The binder covers a largely helical surface of a MarR family DNA-binding transcriptional regulator from Actinomycetes, along with an adjoining strand and loops. Acidic side chains and arginines lie here beside a small hydrophobic patch.

Target sequence: MDSELADLVHRVGRRLKHGYAAGFAPLGLSPGQARALGAIARAGEPLRMVQLADALRIAPRSVTSVIDSLEEAGFVRRDVDPANRRSTLVSLTREGQDAVTEVAEIRRDVATHTFGVLTEEQQGRLADLLRAVDAD

Starting antibody Fv: VH: QVQLVQSGAEVKKPGASVKVSCKASGYNFNFRRIEWVRQAPRQGLEWMGEILLRLRIIRLNQKFKDRVTMTRDTSTSTVYMELSSLRSEDTAVYYCAREDNKDYLEYWGQGTLVTVSS VL: DIVMTQTPLSLSVTPGQPASISCRSSQSLLGSNGYIELYWYLHKPGQPPQLLIYEASNRASGVPDRFSGSGSGTDFTLKISRVEAEDVGVYYCMQHLNGRRTFGGGTKVEIK

Predicted starting complex, target first:
């Protein structure tokens, strides 16, 4: 039971990841880039690179590479932080805001396809069980 | 150098259509949206709409929604704006423009004069 | 649509004297990302519009420091500290807050 449950959760997780990657590919976005856009959008204000690295739970050097690619693609912008001139603020461009909307729709579609074999009641119970496990 | 080059001036009769091209160079064509702005004689600037090339989204000023079509040809890095059912008040200079990451129109085509007369 | 109202409609200015142009929006132009979505353009006959000021107060590259922008909320001003002959043209404010661009009616600046 224990190893089978872990395997099932892993396989469903890989199915979601594969669906996201496939859905994001036409937009030229990796799953990591999509997560970064989402994190910037949720902040609702310009972020320092350190704040973004903390939100994504990755090293600062890793976030720099992601932001470089998003800036080149026109989805994010960098500005000097007026409160600390050695610091850079990151925010969405208008096209980046549109990309976040498209990413959210893709995630919704992937989730619907993946969990649609379950009733709404079953999905609710599954979510409760997963929250209990995630909470410690 | 970013450059936007538009097709030449056109004279049309009322009820016809016009298709203006905007050829982009000096950057990755899909990485920035193209927008269209016109100016009728003795009038101000009027935004017509935009095409988001990578996201494949087209947004139009509601005033033009039923009469404007925007398309692109990625192989020639060209955007097209077609305005149908032309009226005399559609006589204007039509500009394409590219947005910068700071949400302003930085690069503009040279403009295309469209004259609608009977 | 966000309505942009410019005043005055025209200015006749003695060379070397200051000029001031007002732009009022029908709603606040503060974007969700914290930046003000207000821009100033100069349109000279026979040329495409040229960006002067972005985000209410930032001069675009190559724009002389005699141009300055200010304001927040719904009230914005473009100032030219000393008008020169090359500054003749029609000045427009523009907003891009909600996915649509609207321009002010324009202010024609000419030399006396």

Numbering is sequential along each chain. Binder residues are marked VH or VL, and unmarked residues belong to the target. All structures and outcomes come from computation rather than laboratory measurement.

## Candidate 1

What do VH E50Q, VH N101R and VL H96Y do to the starting design?

Prediction: The set is computed to be highly unfavorable. VH R101 trades a backbone hydrogen bond for a salt bridge with E71, but R94 loses its salt bridge to VH E50 and its hydrogen bond to VL H96. Those losses may outweigh the gain.

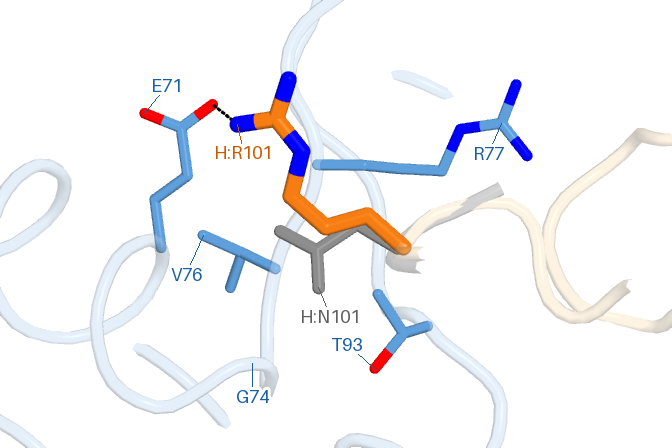
VH N101R near E71, V76 and R77, with the old side chain gray, the new one orange and target residues blue. Here and below, any dashes link polar atoms that lie close in one sampled model; the text goes by what most predictions agree on, which may be fewer bonds.

## Candidate 2

How do VH L55K, VH K102W and VL Y35D fare?

Prediction: Predicted binding is far weaker, with no reliable placement of the binder. Originally, VH L55 rests against D98 and A99, while VH K102 and VL Y35 engage R77 and D79 on the strand. Any of the replacements could be responsible.

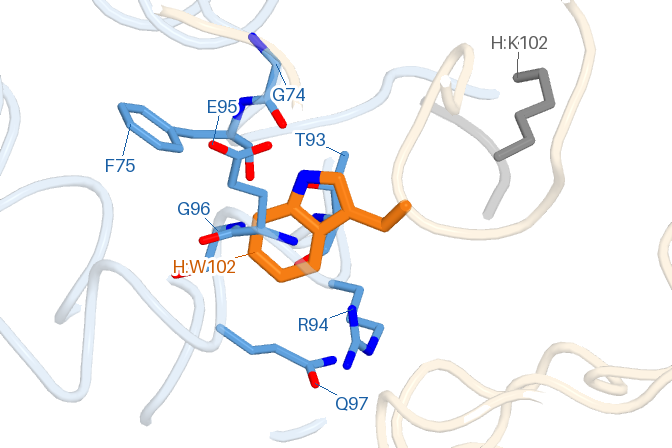
VH K102W, laid onto the earlier pose, near F75, T93 and R94.

## Candidate 3

What follows from VH F31M, VH R59E and VH D103N?

Prediction: Together they are computed to be unfavorable. VH position 31 moves from E72 and A73 to the hydrophobic L27 and F75, VH position 59 loses its salt bridge with D98, and VH position 103 leaves R94.

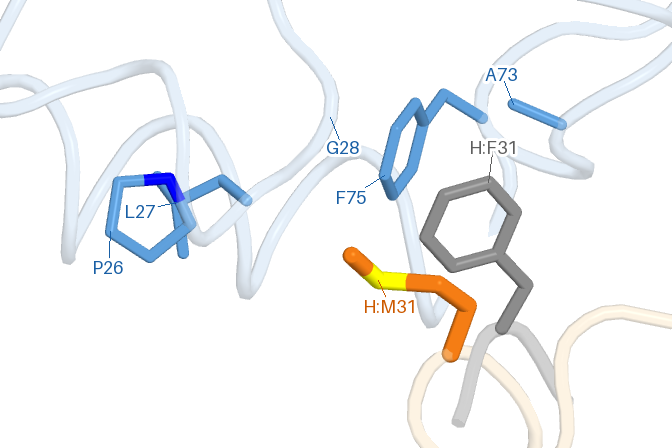
VH F31M near L27, A73 and F75, with the old binder laid onto the new pose.

## Candidate 4

What does VH R33L do alone?

Prediction: It makes predicted binding much weaker, leaving no dependable pose. This CDR-H1 arginine lies against R94 and E95. Leucine removes a like charge near R94, but may suit these charged surroundings poorly.

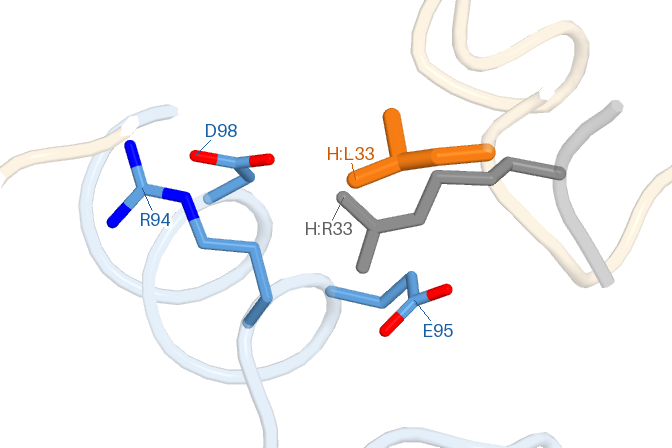
VH R33L beside R94, E95 and D98.

## Candidate 5

What is the effect of VH R59L?

Prediction: The replacement is computed to be very unfavorable, and the binder's position becomes uncertain. This CDR-H2 arginine forms a salt bridge with helical D98, which leucine cannot make and which probably outweighs repulsion from nearby R94.

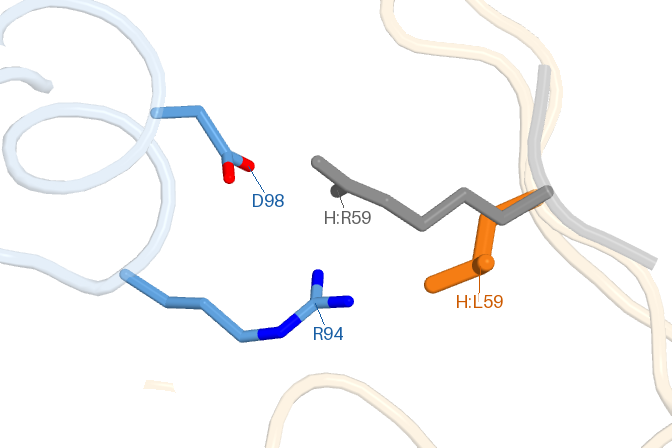
VH R59L, superimposed on the earlier pose, near R94 and D98.

## Candidate 6

How does VL G99D compare with the start?

Prediction: Predicted binding is stronger, making this the best design so far, and VL G99D carries forward. The CDR-L3 glycine's backbone hydrogen bond to R94 gives way to a glancing contact. Elsewhere, backbone hydrogen bonds link VL H96 to R94 and VH N101 to V76, while VH E50 loses its R94 salt bridge and VH K102 its bond to R78. The benefit may come from this rearrangement or from added negative charge near R94.

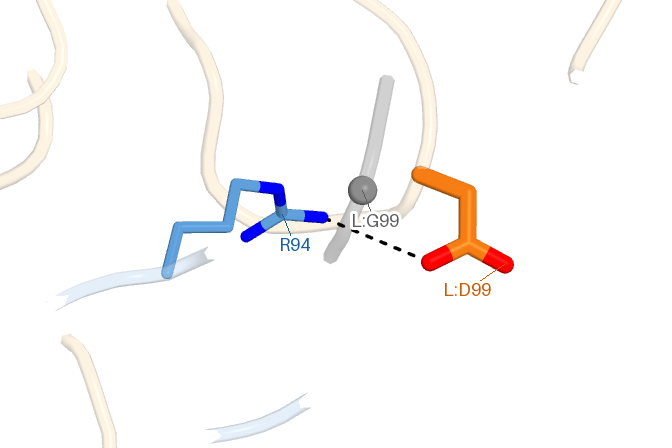
VL G99D beside R94.

## Candidate 7

What happens on adding VH F31H?

Prediction: Predicted binding is essentially unchanged, and the replacement is not kept. Like phenylalanine, histidine rests on E72 and A73. Its added hydrogen bond to the E72 backbone brings no evident advantage.

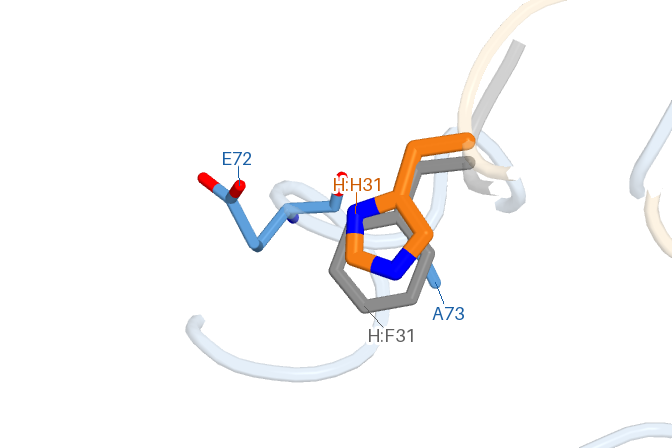
VH F31H beside E72 and A73.

## Candidate 8

How does the design respond to VH F31R, VH L55R and VL N98D?

Prediction: Predicted binding is weaker than for the best design so far. The pose shifts, and VH R55 reaches E102 and forms a salt bridge with E105, abandoning the leucine's seat on L27, F75, D98 and A99. VH R31 only grazes the target, and VL position 98 loses its backbone hydrogen bond to R94. New charge pairing apparently fails to repay these losses.

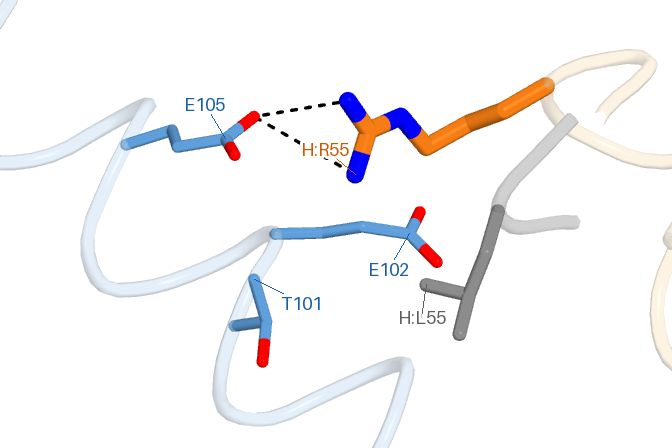
VH L55R near E102 and E105, with the old binder laid onto the new pose.

## Candidate 9

What comes of VH R33H, VH R56K and VH R59G?

Prediction: This combination is computed to be strongly unfavorable, and no trustworthy pose emerges. Glycine cannot keep the salt bridge from VH R59 to D98, echoing candidate 5. VH R33, near R94, and VH R56, which has no lasting contact, also change, so the cause is not isolated.

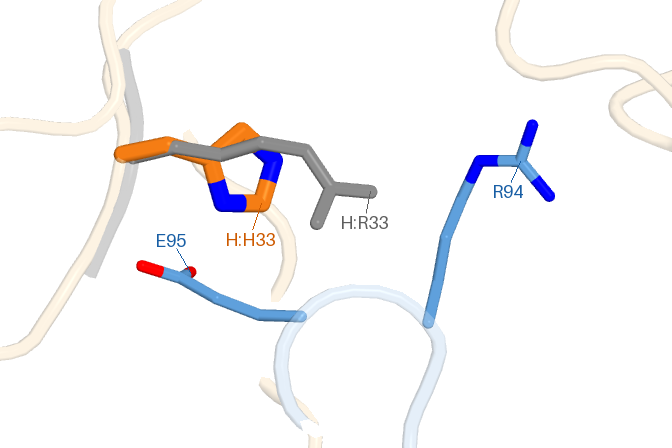
VH R33H, placed on the earlier pose, near R94 and E95.

## Candidate 10

How does VH L52F fare?

Prediction: Predicted binding is weaker. Leucine in CDR-H2 touches both E95 and D98, whereas phenylalanine keeps only E95 and VH I57 picks up D98. The ring may fit less well in this version of the interface.

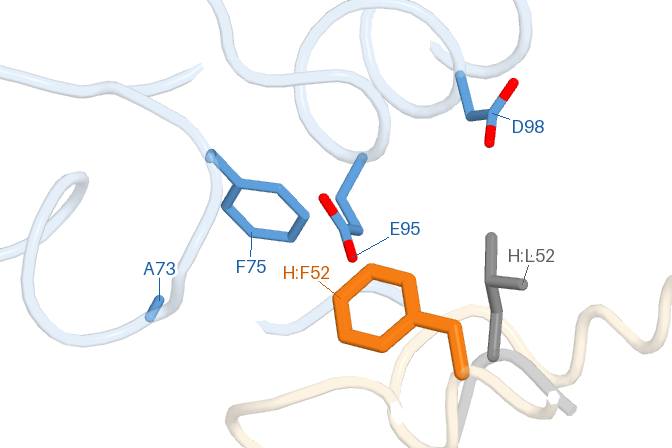
VH L52F near F75, E95 and D98.

## Candidate 11

What do VH R33K, VH R56Y and VH I57Y do together?

Prediction: They leave predicted binding far weaker, without a reliable pose. Lysine keeps the positive charge near R94, while tyrosines replace VH R56 and VH I57, the latter previously against E102. These contacts do not reveal which change does the harm.

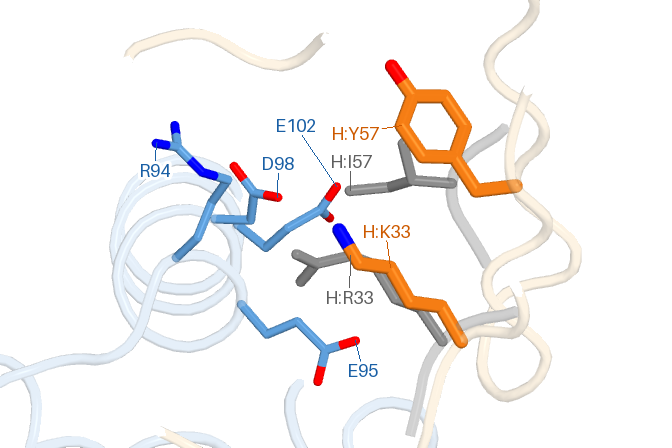
VH R33K and VH I57Y near R94, E95, D98 and E102.

## Candidate 12

What results from VH F31N, VH E99K and VL Y35H?

Prediction: The set is computed to be favorable, and all three carry forward into the best design so far. VH N31 hydrogen-bonds to both the backbone and side chain of E72. In CDR-H3, VH K99 turns a like-charge encounter with E95 into a salt bridge, and VH R33 now pairs with E95 too. VL H35 stays against R77 but loses the tyrosine's hydrogen bond to D79. Better charge matching at E95 is a plausible cause, though no replacement is tested alone.

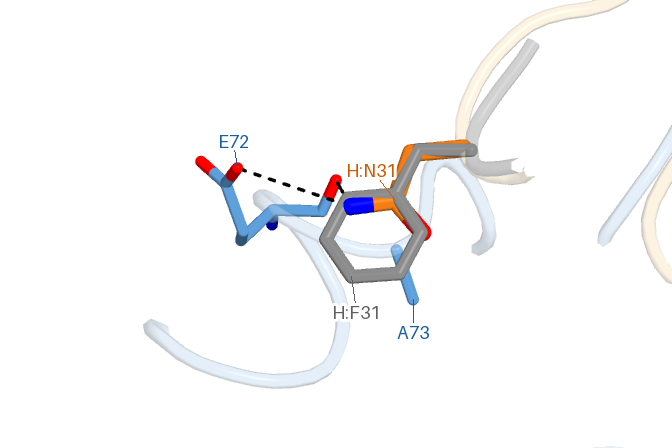
VH F31N beside E72 and A73.

## Candidate 13

How do VH N31D, VH L55F and VH K102E affect this design?

Prediction: Predicted binding becomes much weaker, and the binder cannot be placed with confidence. The new acids could repel E72, the partner of VH N31, and D79, beside the spot where VH K102 meets R77. Phenylalanine might also crowd the leucine's site at L27 and F75.

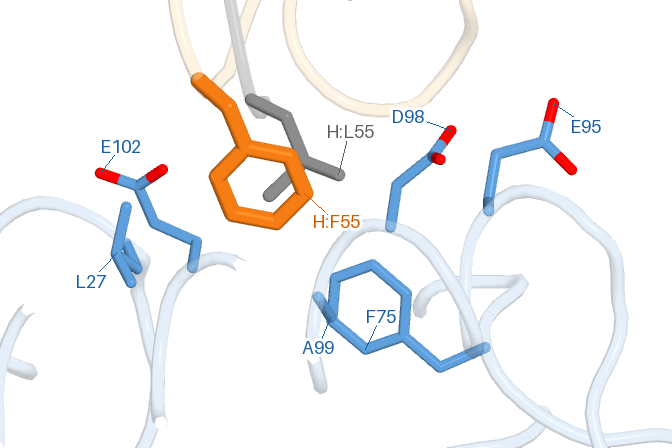
VH L55F near L27, F75, D98 and A99.

## Candidate 14

What does VH L52F do in the updated design?

Prediction: This time it is computed to be about neutral, and leucine stays. The ring again keeps E95 and loses D98, but now also reaches F75, which may compensate.

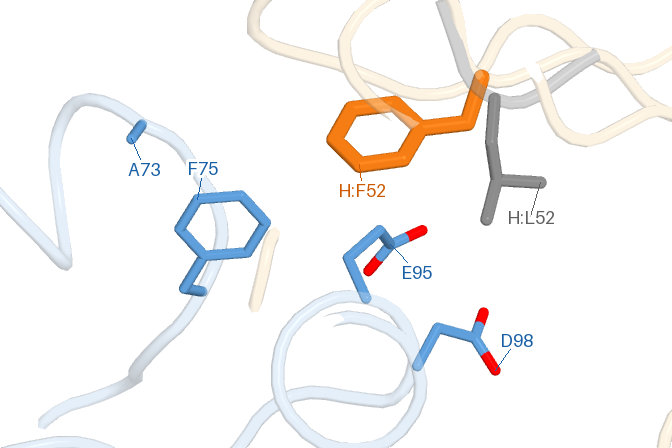
VH L52F near A73, F75, E95 and D98.

## Candidate 15

What happens with VH R33A, VH D103G and VL H96D?

Prediction: Predicted binding is about the same, so none is kept. The salt bridges from VH R33 to E95 and VH D103 to R94 disappear, while VL D96 pairs with R94 and VH K102 with D79. These gains, with VH K99 available to E95, may explain why losing VH R33 is tolerated here.

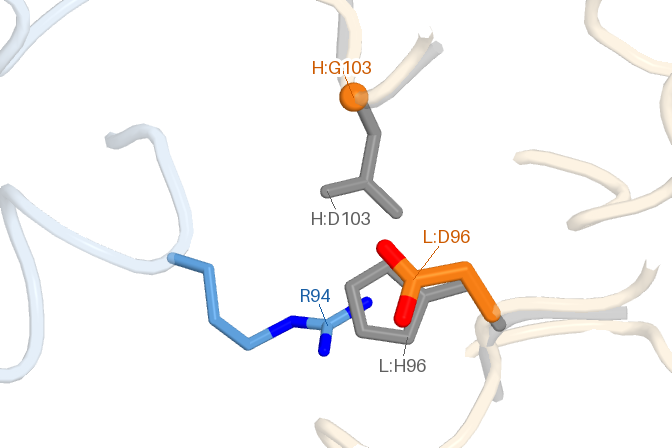
VL H96D and VH D103G beside R94.

## The resulting design

Candidate 12 is the best overall, carrying VH F31N, VH E99K, VL Y35H and VL G99D. Its interface is modelled with confidence, and its predicted binding is far stronger than at the start.

Final sequence: VH: QVQLVQSGAEVKKPGASVKVSCKASGYNFNNRRIEWVRQAPRQGLEWMGEILLRLRIIRLNQKFKDRVTMTRDTSTSTVYMELSSLRSEDTAVYYCARKDNKDYLEYWGQGTLVTVSS VL: DIVMTQTPLSLSVTPGQPASISCRSSQSLLGSNGHIELYWYLHKPGQPPQLLIYEASNRASGVPDRFSGSGSGTDFTLKISRVEAEDVGVYYCMQHLNDRRTFGGGTKVEIK

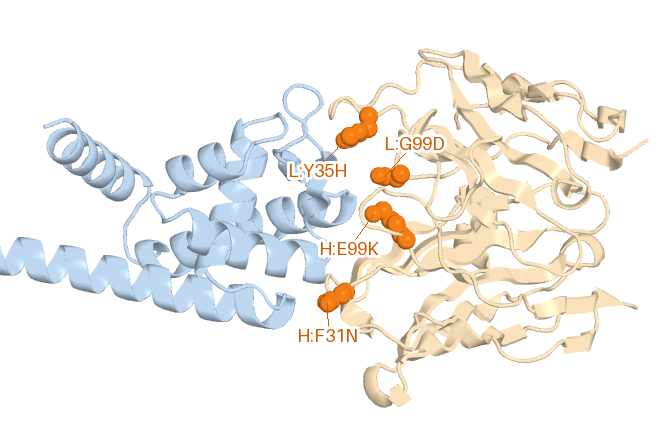
The final complex, with the target pale blue, the binder pale orange and side chains that differ from the start as orange spheres.

## What this target wants

The predictions favor positive side chains facing the helical acids: VH K99 and VH R33 at E95, and VH R59 at D98. The neighboring R94 takes acidic and hydrogen-bonding partners, namely VH D103, VL E37, VL H96 and the CDR-L3 backbone, and aspartate is preferred to glycine nearby at VL position 99.

In the best model, VH L55 and VH R54 cover L27 and F75, the small polar VH N31 meets E72, and VL E55 pairs with R77. At VH position 52, leucine does at least as well as phenylalanine.

The clearest things to avoid are leucine at VH position 33 or 59, each computed to be very unfavorable in the starting design. Charged or aromatic residues at VH position 55, and tryptophan or glutamate at VH position 102, also look risky, though that evidence comes only from combined replacements.